# Shaping a minibinder against a Fis family transcriptional regulator

The site on this Fis family transcriptional regulator poses a mixed chemical problem. A strand lies beside a helix, and nonpolar side chains are interspersed with polar and charged ones, so a binder must compensate for the water it displaces from very different groups.

The target sequence is: MPPNKRNQSQVEQRLIKALTKACETAKKHIEGFVWLTHAADYETFPAGFKVVWVFDTQDNKDFALADGAAGYMVDLTEKALKNADVKVRNVATYVYYDSEEECQRTDSGNWPQRMARKGANRKK

The starting minibinder, of 66 residues, is: PPFASDDGGLVFTFIKGGLPKIHFSKNFSAEEMRELFDFIVEDFPDLSEEDIERMRKHMDEAIAAQ

Folding the sequences together gives this model.
């Protein structure tokens, strides 16, 4: 069922459940991964939709990506979206990677500010 | 400063430890925000009282801003 303004609370509940499971799974397998967040604007979905996988340090993020972890995180995101009954094409285009260290350096640890800024998660 | 959730639909942040912490968005009605809050408290019983209170404050602020 496509998300929209009328069912957004129920869609968000399903997303929270599914992405929490994806987060716990990834923490068991990816060193340096600490949490994820998502953004959705249900009036314009899938415009503005993103899932951001956050590492502790930039070095750990860069190492994991060089080691191929992006494919794994995209697969987990895809499974979570499927379990939440959220349909998007080309899931990888909505998946981003970031780190606490980078946020501290650029935005003084202010994630709301970083998430609001266009291009905050420029890595796709 | 503007929040990502204020006008862009960002409604949720997972916190270290895998337990969700929700940031309420004014794109949700007060009723929807209360539903999400109740869902989180019920479905994630391991949340600390501090986390629950922080979420409640965010929800109350978002509702008041409407």
């Amino acid at each position: 069922m496509p998300p929209n303004k009328r069912n957004q609370s129920q869609v968000e509940q399903r997303l929270i459940k599914a992405l929490t499971k994806a987060c716990e799974t990834a923490k068991k397998h990816i060193e340096g991964f600490v949490w994820l967040t998502h953004a959705a604007d249900y009036e314009t979905f899938p415009a503005g939709f993103k899932v951001v996988w956050v590492f502790d340090t930039q070095d750990n993020k860069d190492f994991a990506l060089a080691d191929g972890a992006a494919g794994y995180m995209v697969d987990l995101t895809e499974k979570a979206l499927k379990n939440a009954d959220v349909k998007v094409r080309n899931v990888a285009t909505y998946v981003y990677y970031d780190s606490e260290e980078e946020c501290q350096r650029t935005d003084s640890g202010n994630w709301p500010q970083r998430m609001a800024r266009k291009g905050a998660n420029r890595k796709k | 400063p503007p929040f990502a959730s204020d006008d862009g639909g960002l409604v949720f942040t997972f916190i270290k430890g895998g337990l969700p912490k929700i940031h309420f968005s004014k794109n949700f009605s007060a009723e929807e925000m209360r539903e999400l809050f109740d869902f989180i408290v019920e479905d994630f019983p391991d949340l600390s009282e501090e986390d629950i209170e922080r979420m409640r404050k965010h929800m109350d602020e978002a509702i008041a801003a409407q």

Structures and outcomes alike are computed rather than measured, so every binding effect is a prediction. Each round applies several swaps together to the current lead, the best design so far. Residues belong to the binder unless labelled as the target's.

## The first strand and the helical face

The first round tests A4->V/V11->K/F39->N. Loop residue A4 has no steady partner, V11 in the first strand lies against target E12, and F39 in the first helix covers target Q13, I16 and K17. The swaps appear to impair predicted binding severely. No reliable bound arrangement emerges, so any explanation is tentative, but exchanging two nonpolar contact residues for polar ones is a plausible cause.

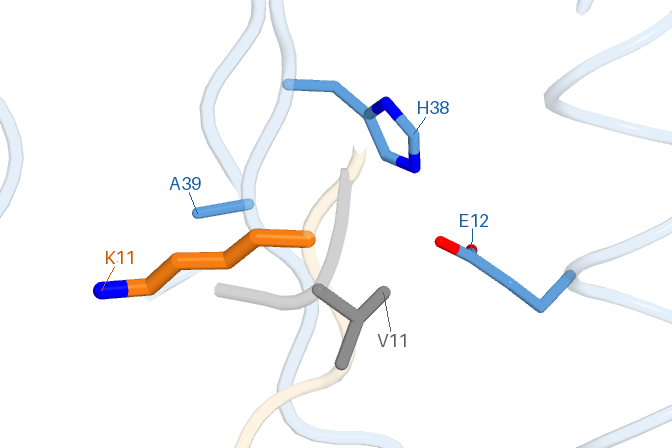
V11->K near target E12, H38 and A39, with the old side chain gray, the new one orange and target residues blue. Only one of the repeated predictions is pictured each time, with dashes for its possible hydrogen bonds; the description keeps to bonds found in a majority of the models.

V11->H/T13->F changes the same valine and a strand threonine that only grazes target W35, L36 and T37. Our model estimates that the pair diminishes binding. H11 hydrogen-bonds to the backbone of target A40 and meets target Y42, while F13 rests on target I16 and H38 and bonds through its backbone to target T37 and H38. These added contacts do not explain the decline.

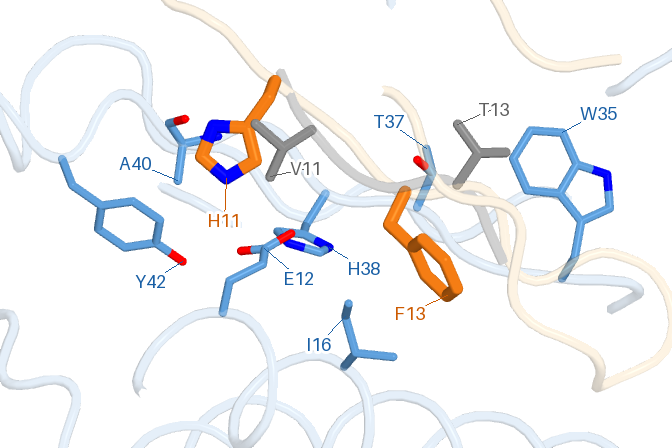
T13->F and V11->H with target E12, I16, T37, H38, A40 and Y42.

In S5->A/K16->R, the loop serine has no steady contact, and the strand lysine brushes target V34 and W35. Put simply, the swaps are predicted to make the binder stick more tightly, and this becomes the current lead. A5 remains unengaged, whereas R16 lies on target W35 and forms a salt bridge with target E100. Arginine probably contributes, since its flat, charged end suits both an aromatic ring and a carboxylate.

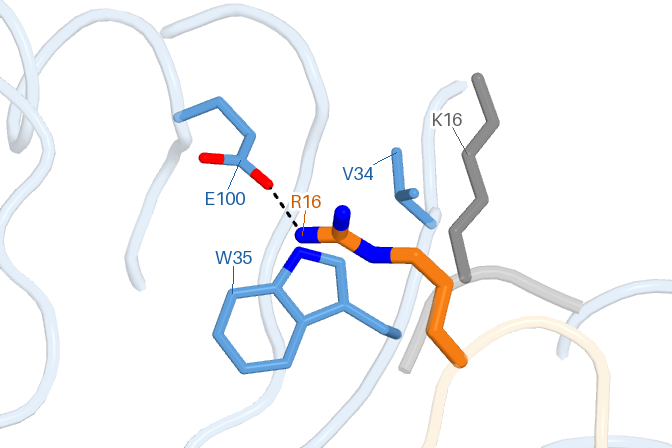
K16->R with target V34, W35 and E100.

F12->M/I40->L/F44->H alters three nonpolar contacts. Strand residue F12 meets target A39 and M115, helix residue I40 touches target I16, and loop residue F44 covers target I16 and T20. As for this variant, it is expected to bind far more loosely. It finds no dependable placement on the target. Disturbed packing around target I16 may be responsible, although no single swap can be blamed.

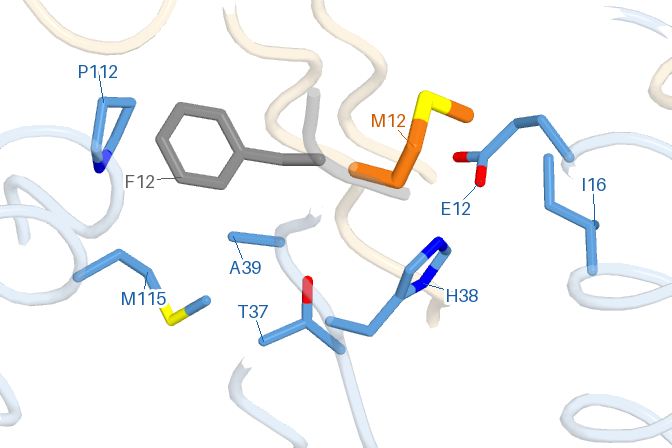
F12->M with target T37, H38, A39, P112 and M115.

F28->I/E35->N replaces a loop ring resting on target Q8, S9 and Y42, and a helix glutamate at the fringe of target S9 and Q13. The pair appears to impair modelled binding. N35 stays marginal and I28 only skims target Q8. Although E32 gains hydrogen bonds to target S9, they apparently cannot make up for the ring's broad contact.

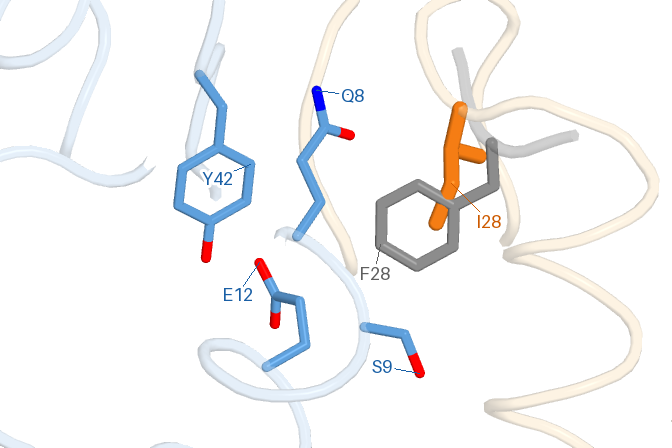
F28->I with target Q8, S9, E12 and Y42.

## The paired strands and their flanking loops

The next round is V11->F/I15->L/K26->E. In the current lead, V11 touches target E12 and Y42 and pairs backbones with target A40. Farther along the strand, I15 pairs with target L36 and nestles among target L19, T20 and C23, while loop residue K26 is unengaged. Our model estimates that binding is greatly diminished, and it gives no trustworthy complex. Valine and isoleucine branch next to the backbone and favor strand geometry, so losing both may undermine the pairing.

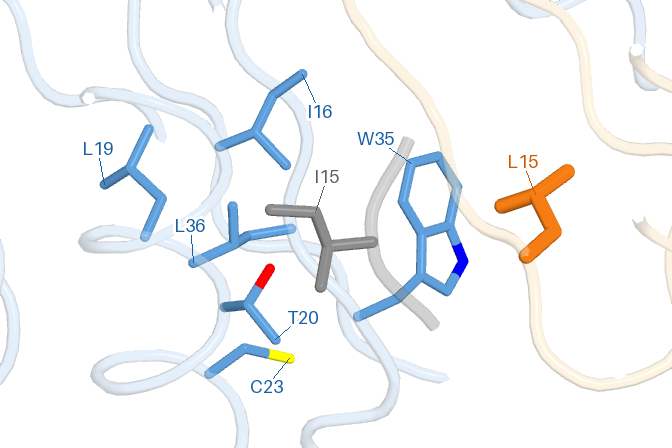
I15->L, laid onto the earlier design's pose, with target L19, T20, C23 and L36.

V11->F/F14->Y combines the same valine swap with a hydroxyl added to strand residue F14, which lies on target W35 and T37. In short, the binder is predicted to stick less tightly. F11 now meets target A39 and M115, while Y14 touches target T20 and hydrogen-bonds to the backbones of target I16 and L36. Each takes over partners of the next residue along, suggesting that the strand has slipped out of register.

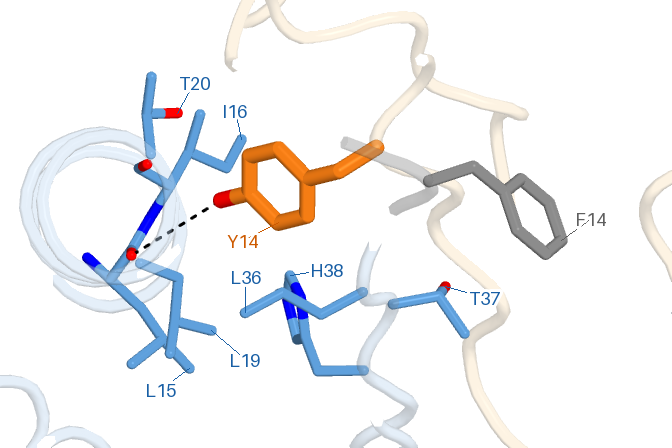
F14->Y with target I16, T20, L36 and T37.

F12->V/G17->D/D43->E involves the ring on target A39 and M115, a loop glycine just reaching target K27 and V34, and a helix aspartate paired with target K17. With these swaps, the design is expected to bind more tightly and becomes the current lead. V12 retains target M115, D17 forms a salt bridge with target K27, and E43 only grazes target K17. V11 also settles against target A40, and the G18 backbone bonds to target E24. The loop's gains may outweigh the lost helix bridge, but the swaps are not tested separately.

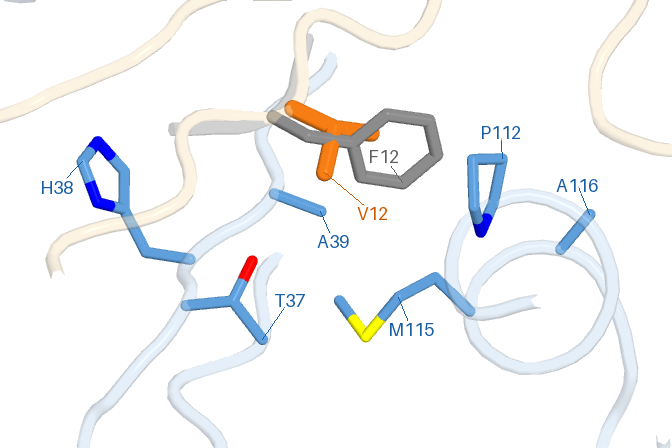
F12->V with target A39, P112, M115 and A116.

V11->I/H23->M slightly enlarges the valine lying against target E12, A40 and Y42, and replaces an unengaged histidine in the second strand. The pair appears to have essentially no effect on predicted binding, so the current lead stays. I11 keeps the backbone pairing but loses target Y42, and M23 reaches target P112. Elsewhere, I22 replaces F39 against target I16. The gains and losses seem to balance.

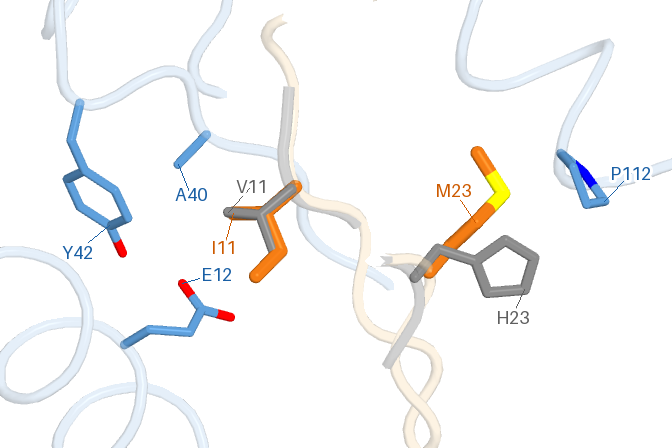
V11->I and H23->M with target E12, A40, Y42 and P112.

F3->Q/R16->H/G18->R changes a currently unengaged loop residue, the arginine on target W35 and E100, and the glycine bonded to target E24. Our model estimates that the swaps sharply diminish binding. Q3 and R18 find no steady partner, H16 merely skims target T20, C23 and W35, and L10 and V11 lose packing. Giving up both the salt bridge and the loop's hydrogen bond may loosen the whole strand.

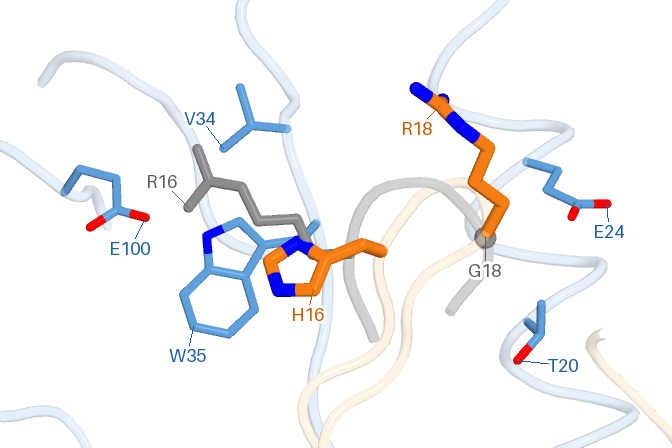
R16->H and G18->R with target T20, E24, W35 and E100.

In G9->K/F39->G, the loop glycine lightly touches target A40 and D41, and the helix ring spans target Q13, I16 and K17. Put simply, the modelled binder sticks less tightly. K9 pairs its backbone with target Y42 but brings a positive charge near target K5, while G39 scarcely reaches target Q13. Hydrogen bonds from N27 and E32 to target Q8 also disappear. Repulsion, lost packing and glycine's poor fit to helices could all contribute.

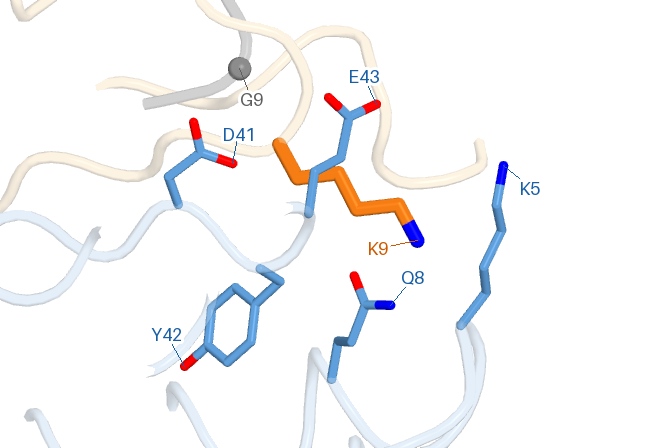
G9->K with target K5, Q8, D41 and Y42.

L10->F/F14->M/E35->D replaces a loop leucine on target A40 and D41, the ring now spanning target W35, T37, W111 and P112, and the glutamate near target S9 and Q13. This combination is predicted to bind more loosely. F10 adds target G48 and D35 hydrogen-bonds to target S9 and Q13, but M14 loses target W111 and P112. That link between the target's strand and a separate helix may be worth more than the additions.

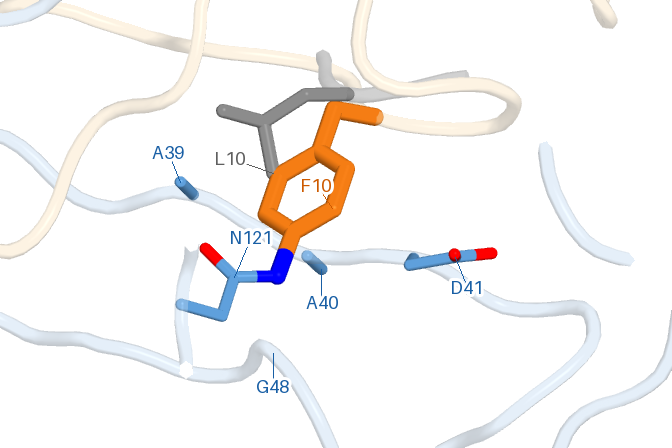
L10->F with target A40, D41 and G48.

I15->K/R16->E puts a charge on the residue seated among target L19, T20, C23 and L36, and reverses the charge beside target W35 and E100. The pair appears to impair computed binding drastically. Both new residues only graze target K27, with E16 also brushing target V34, and distant V11 loses its pairing with target A40. Lysine is probably costly to bury in this largely nonpolar patch, and glutamate would be repelled by target E100.

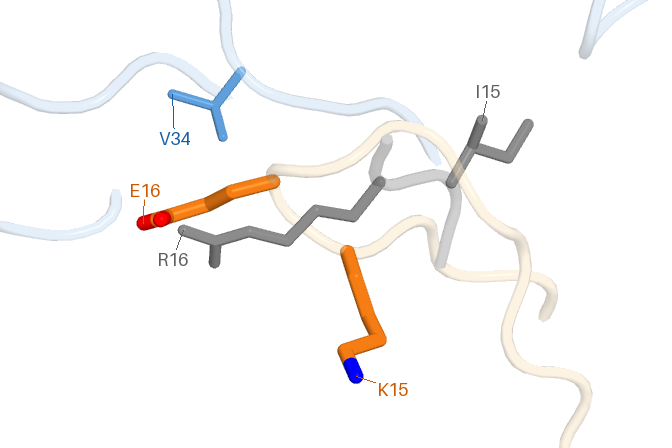
I15->K and R16->E near target V34, with the old binder laid onto the new pose.

## The binder's helices and the surface around target Q8

V11->Y/F28->L enlarges the valine on target E12, A40 and Y42 and trims the ring on target Q8, S9 and Y42. Our model estimates that this weakens binding. Y11 keeps the backbone pairing and hydrogen-bonds to target E12, but T13 loses its own bond to that residue. L28 retains only target Y42, and N27 releases target Q8. As with isoleucine, a smaller side chain at position 28 seems unable to cover the patch, though tyrosine's bulk may also matter.

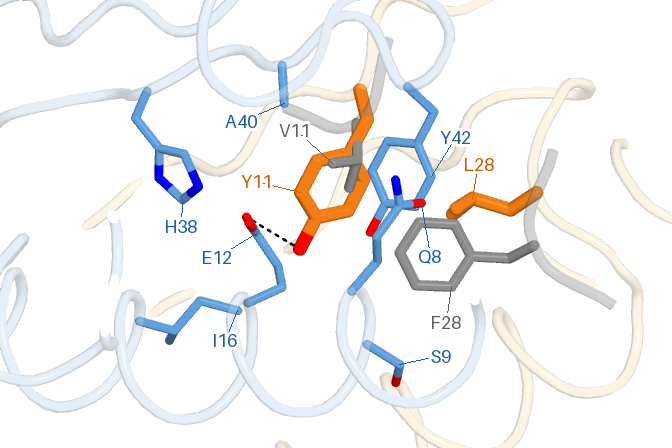
V11->Y and F28->L with target Q8, S9, E12, A40 and Y42.

A5->G/E32->K changes an unengaged loop alanine and a helix glutamate that hydrogen-bonds to target Q8 and lies against target S9. In plain terms, the binder is expected to stick far less tightly. K32 only brushes target K5 and Q8, and N27 again loses its bond. Target K5 and R6 make this region positive, which probably disfavors lysine, and glycine may add unhelpful flexibility.

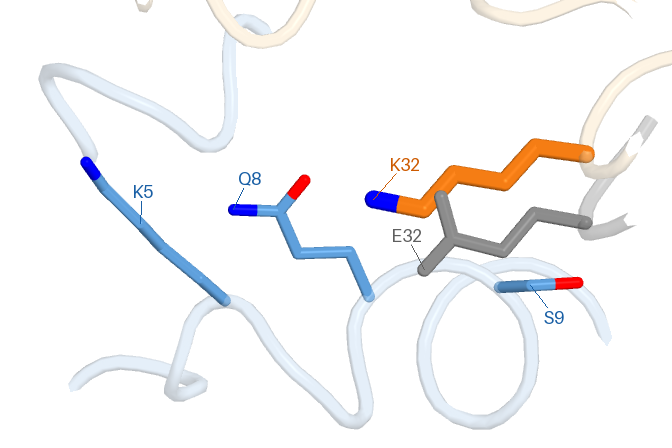
E32->K with target K5, Q8 and S9.

R54->E/A62->V falls in the second helix, where neither residue steadily touches the target. As for this pair, the design is predicted to bind more tightly and becomes the current lead. Neither new side chain engages the target, although E43 now rests on target K17 and forms a salt bridge with it. That bridge also appears in variants that do not improve, so the contacts leave the gain unexplained. An indirect effect on fold or overall charge is possible.

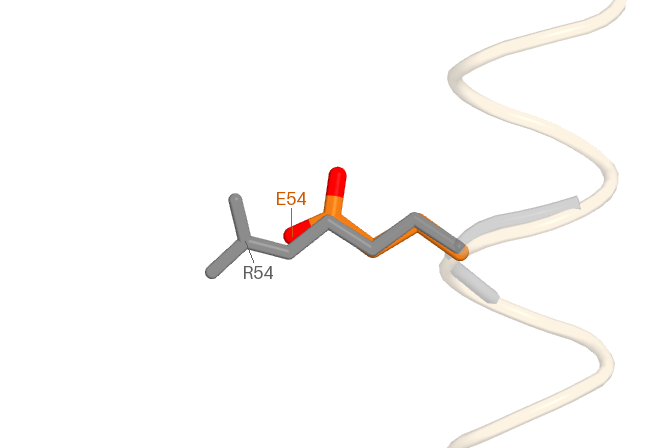
R54->E, with no target residue close enough to be drawn.

## The surface around target W35

F14->W/R16->H enlarges the ring on target W35, T37, W111 and P112 and replaces the arginine on target W35 and E100. The swaps appear to impair predicted binding. W14 keeps only target T37, and H16 touches target W35 without a salt bridge, while P2 moves onto both of those residues. Histidine, shorter and mostly neutral, is probably a poor partner for target E100, and tryptophan may not fit phenylalanine's space.

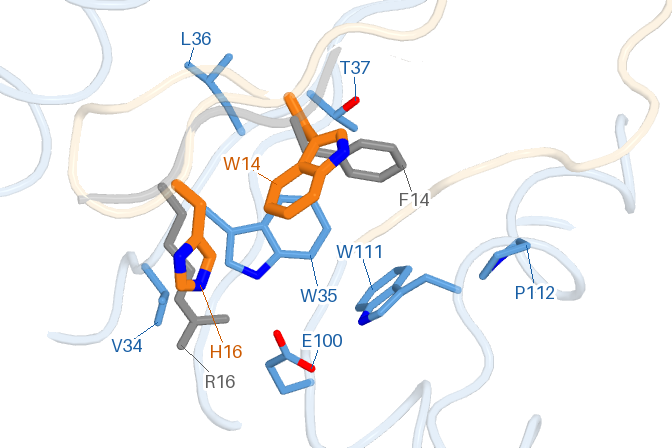
F14->W and R16->H with target W35, T37, E100, W111 and P112.

R16->K/D17->G restores the starting residues at the positions that bridge to target E100 and K27. Our model estimates that binding falls steeply. K16 still meets target W35 and E100, whereas G17 only skims target E24 and K27. This points toward the lost aspartate bridge or a more mobile loop, although lysine may also be a weaker substitute than its contacts suggest.

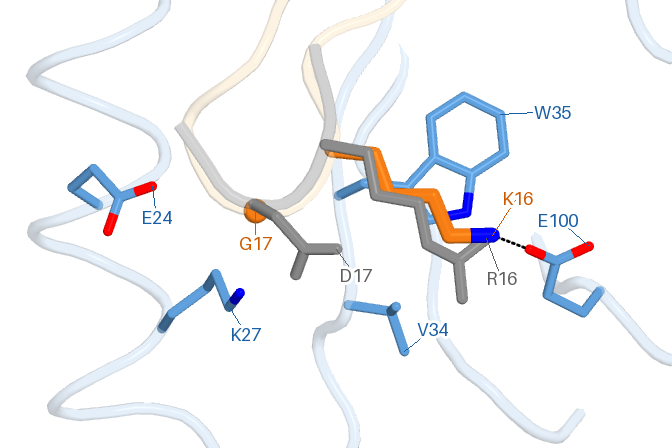
R16->K and D17->G with target E24, K27, W35 and E100.

## The assembled interface

The best design overall carries S5->A/F12->V/K16->R/G17->D/D43->E/R54->E/A62->V. It is predicted to bind far better than the starting design, and its interface is modelled with confidence.

Its sequence is: PPFAADDGGLVVTFIRDGLPKIHFSKNFSAEEMRELFDFIVEEFPDLSEEDIEEMRKHMDEVIAAQ

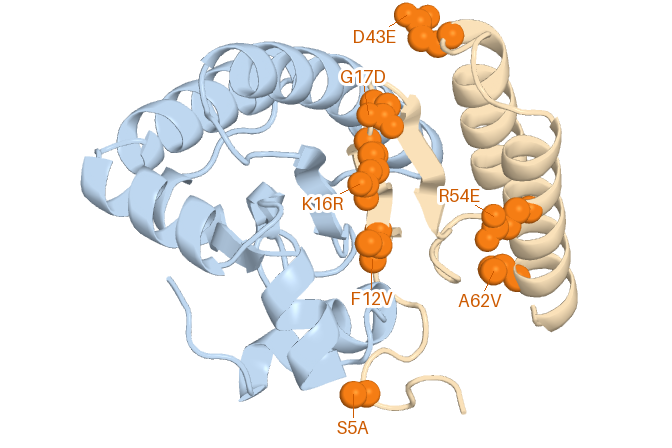
The whole final complex, with the target pale blue, the binder pale orange and side chains that differ from the start as orange spheres.

The predictions favor a binder that extends the target's sheet, with V11, T13 and I15 pairing with the backbones of target A40, H38 and L36. Compact, branched side chains seem to suit these positions, with valine or isoleucine tolerated at 11. Phenylalanine is favored at 14, between target W35 and W111, and at 28, over target Q8, S9 and Y42. A nonpolar cluster of P20, F39, I40 and F44 covers target I16.

Around this core, the predictions favor complementary charges: arginine at 16 for target W35 and E100, aspartate at 17 for target K27, an acid at 43 for target K17, and glutamate at 32 near target K5 and Q8. Because the swaps come in groups, each preference remains an inference. Taken together, the predictions argue against bulky or charged residues at 11, a charge at 15, histidine or glutamate at 16, lysine near target K5, and smaller side chains in place of the rings at 14, 28 and 39.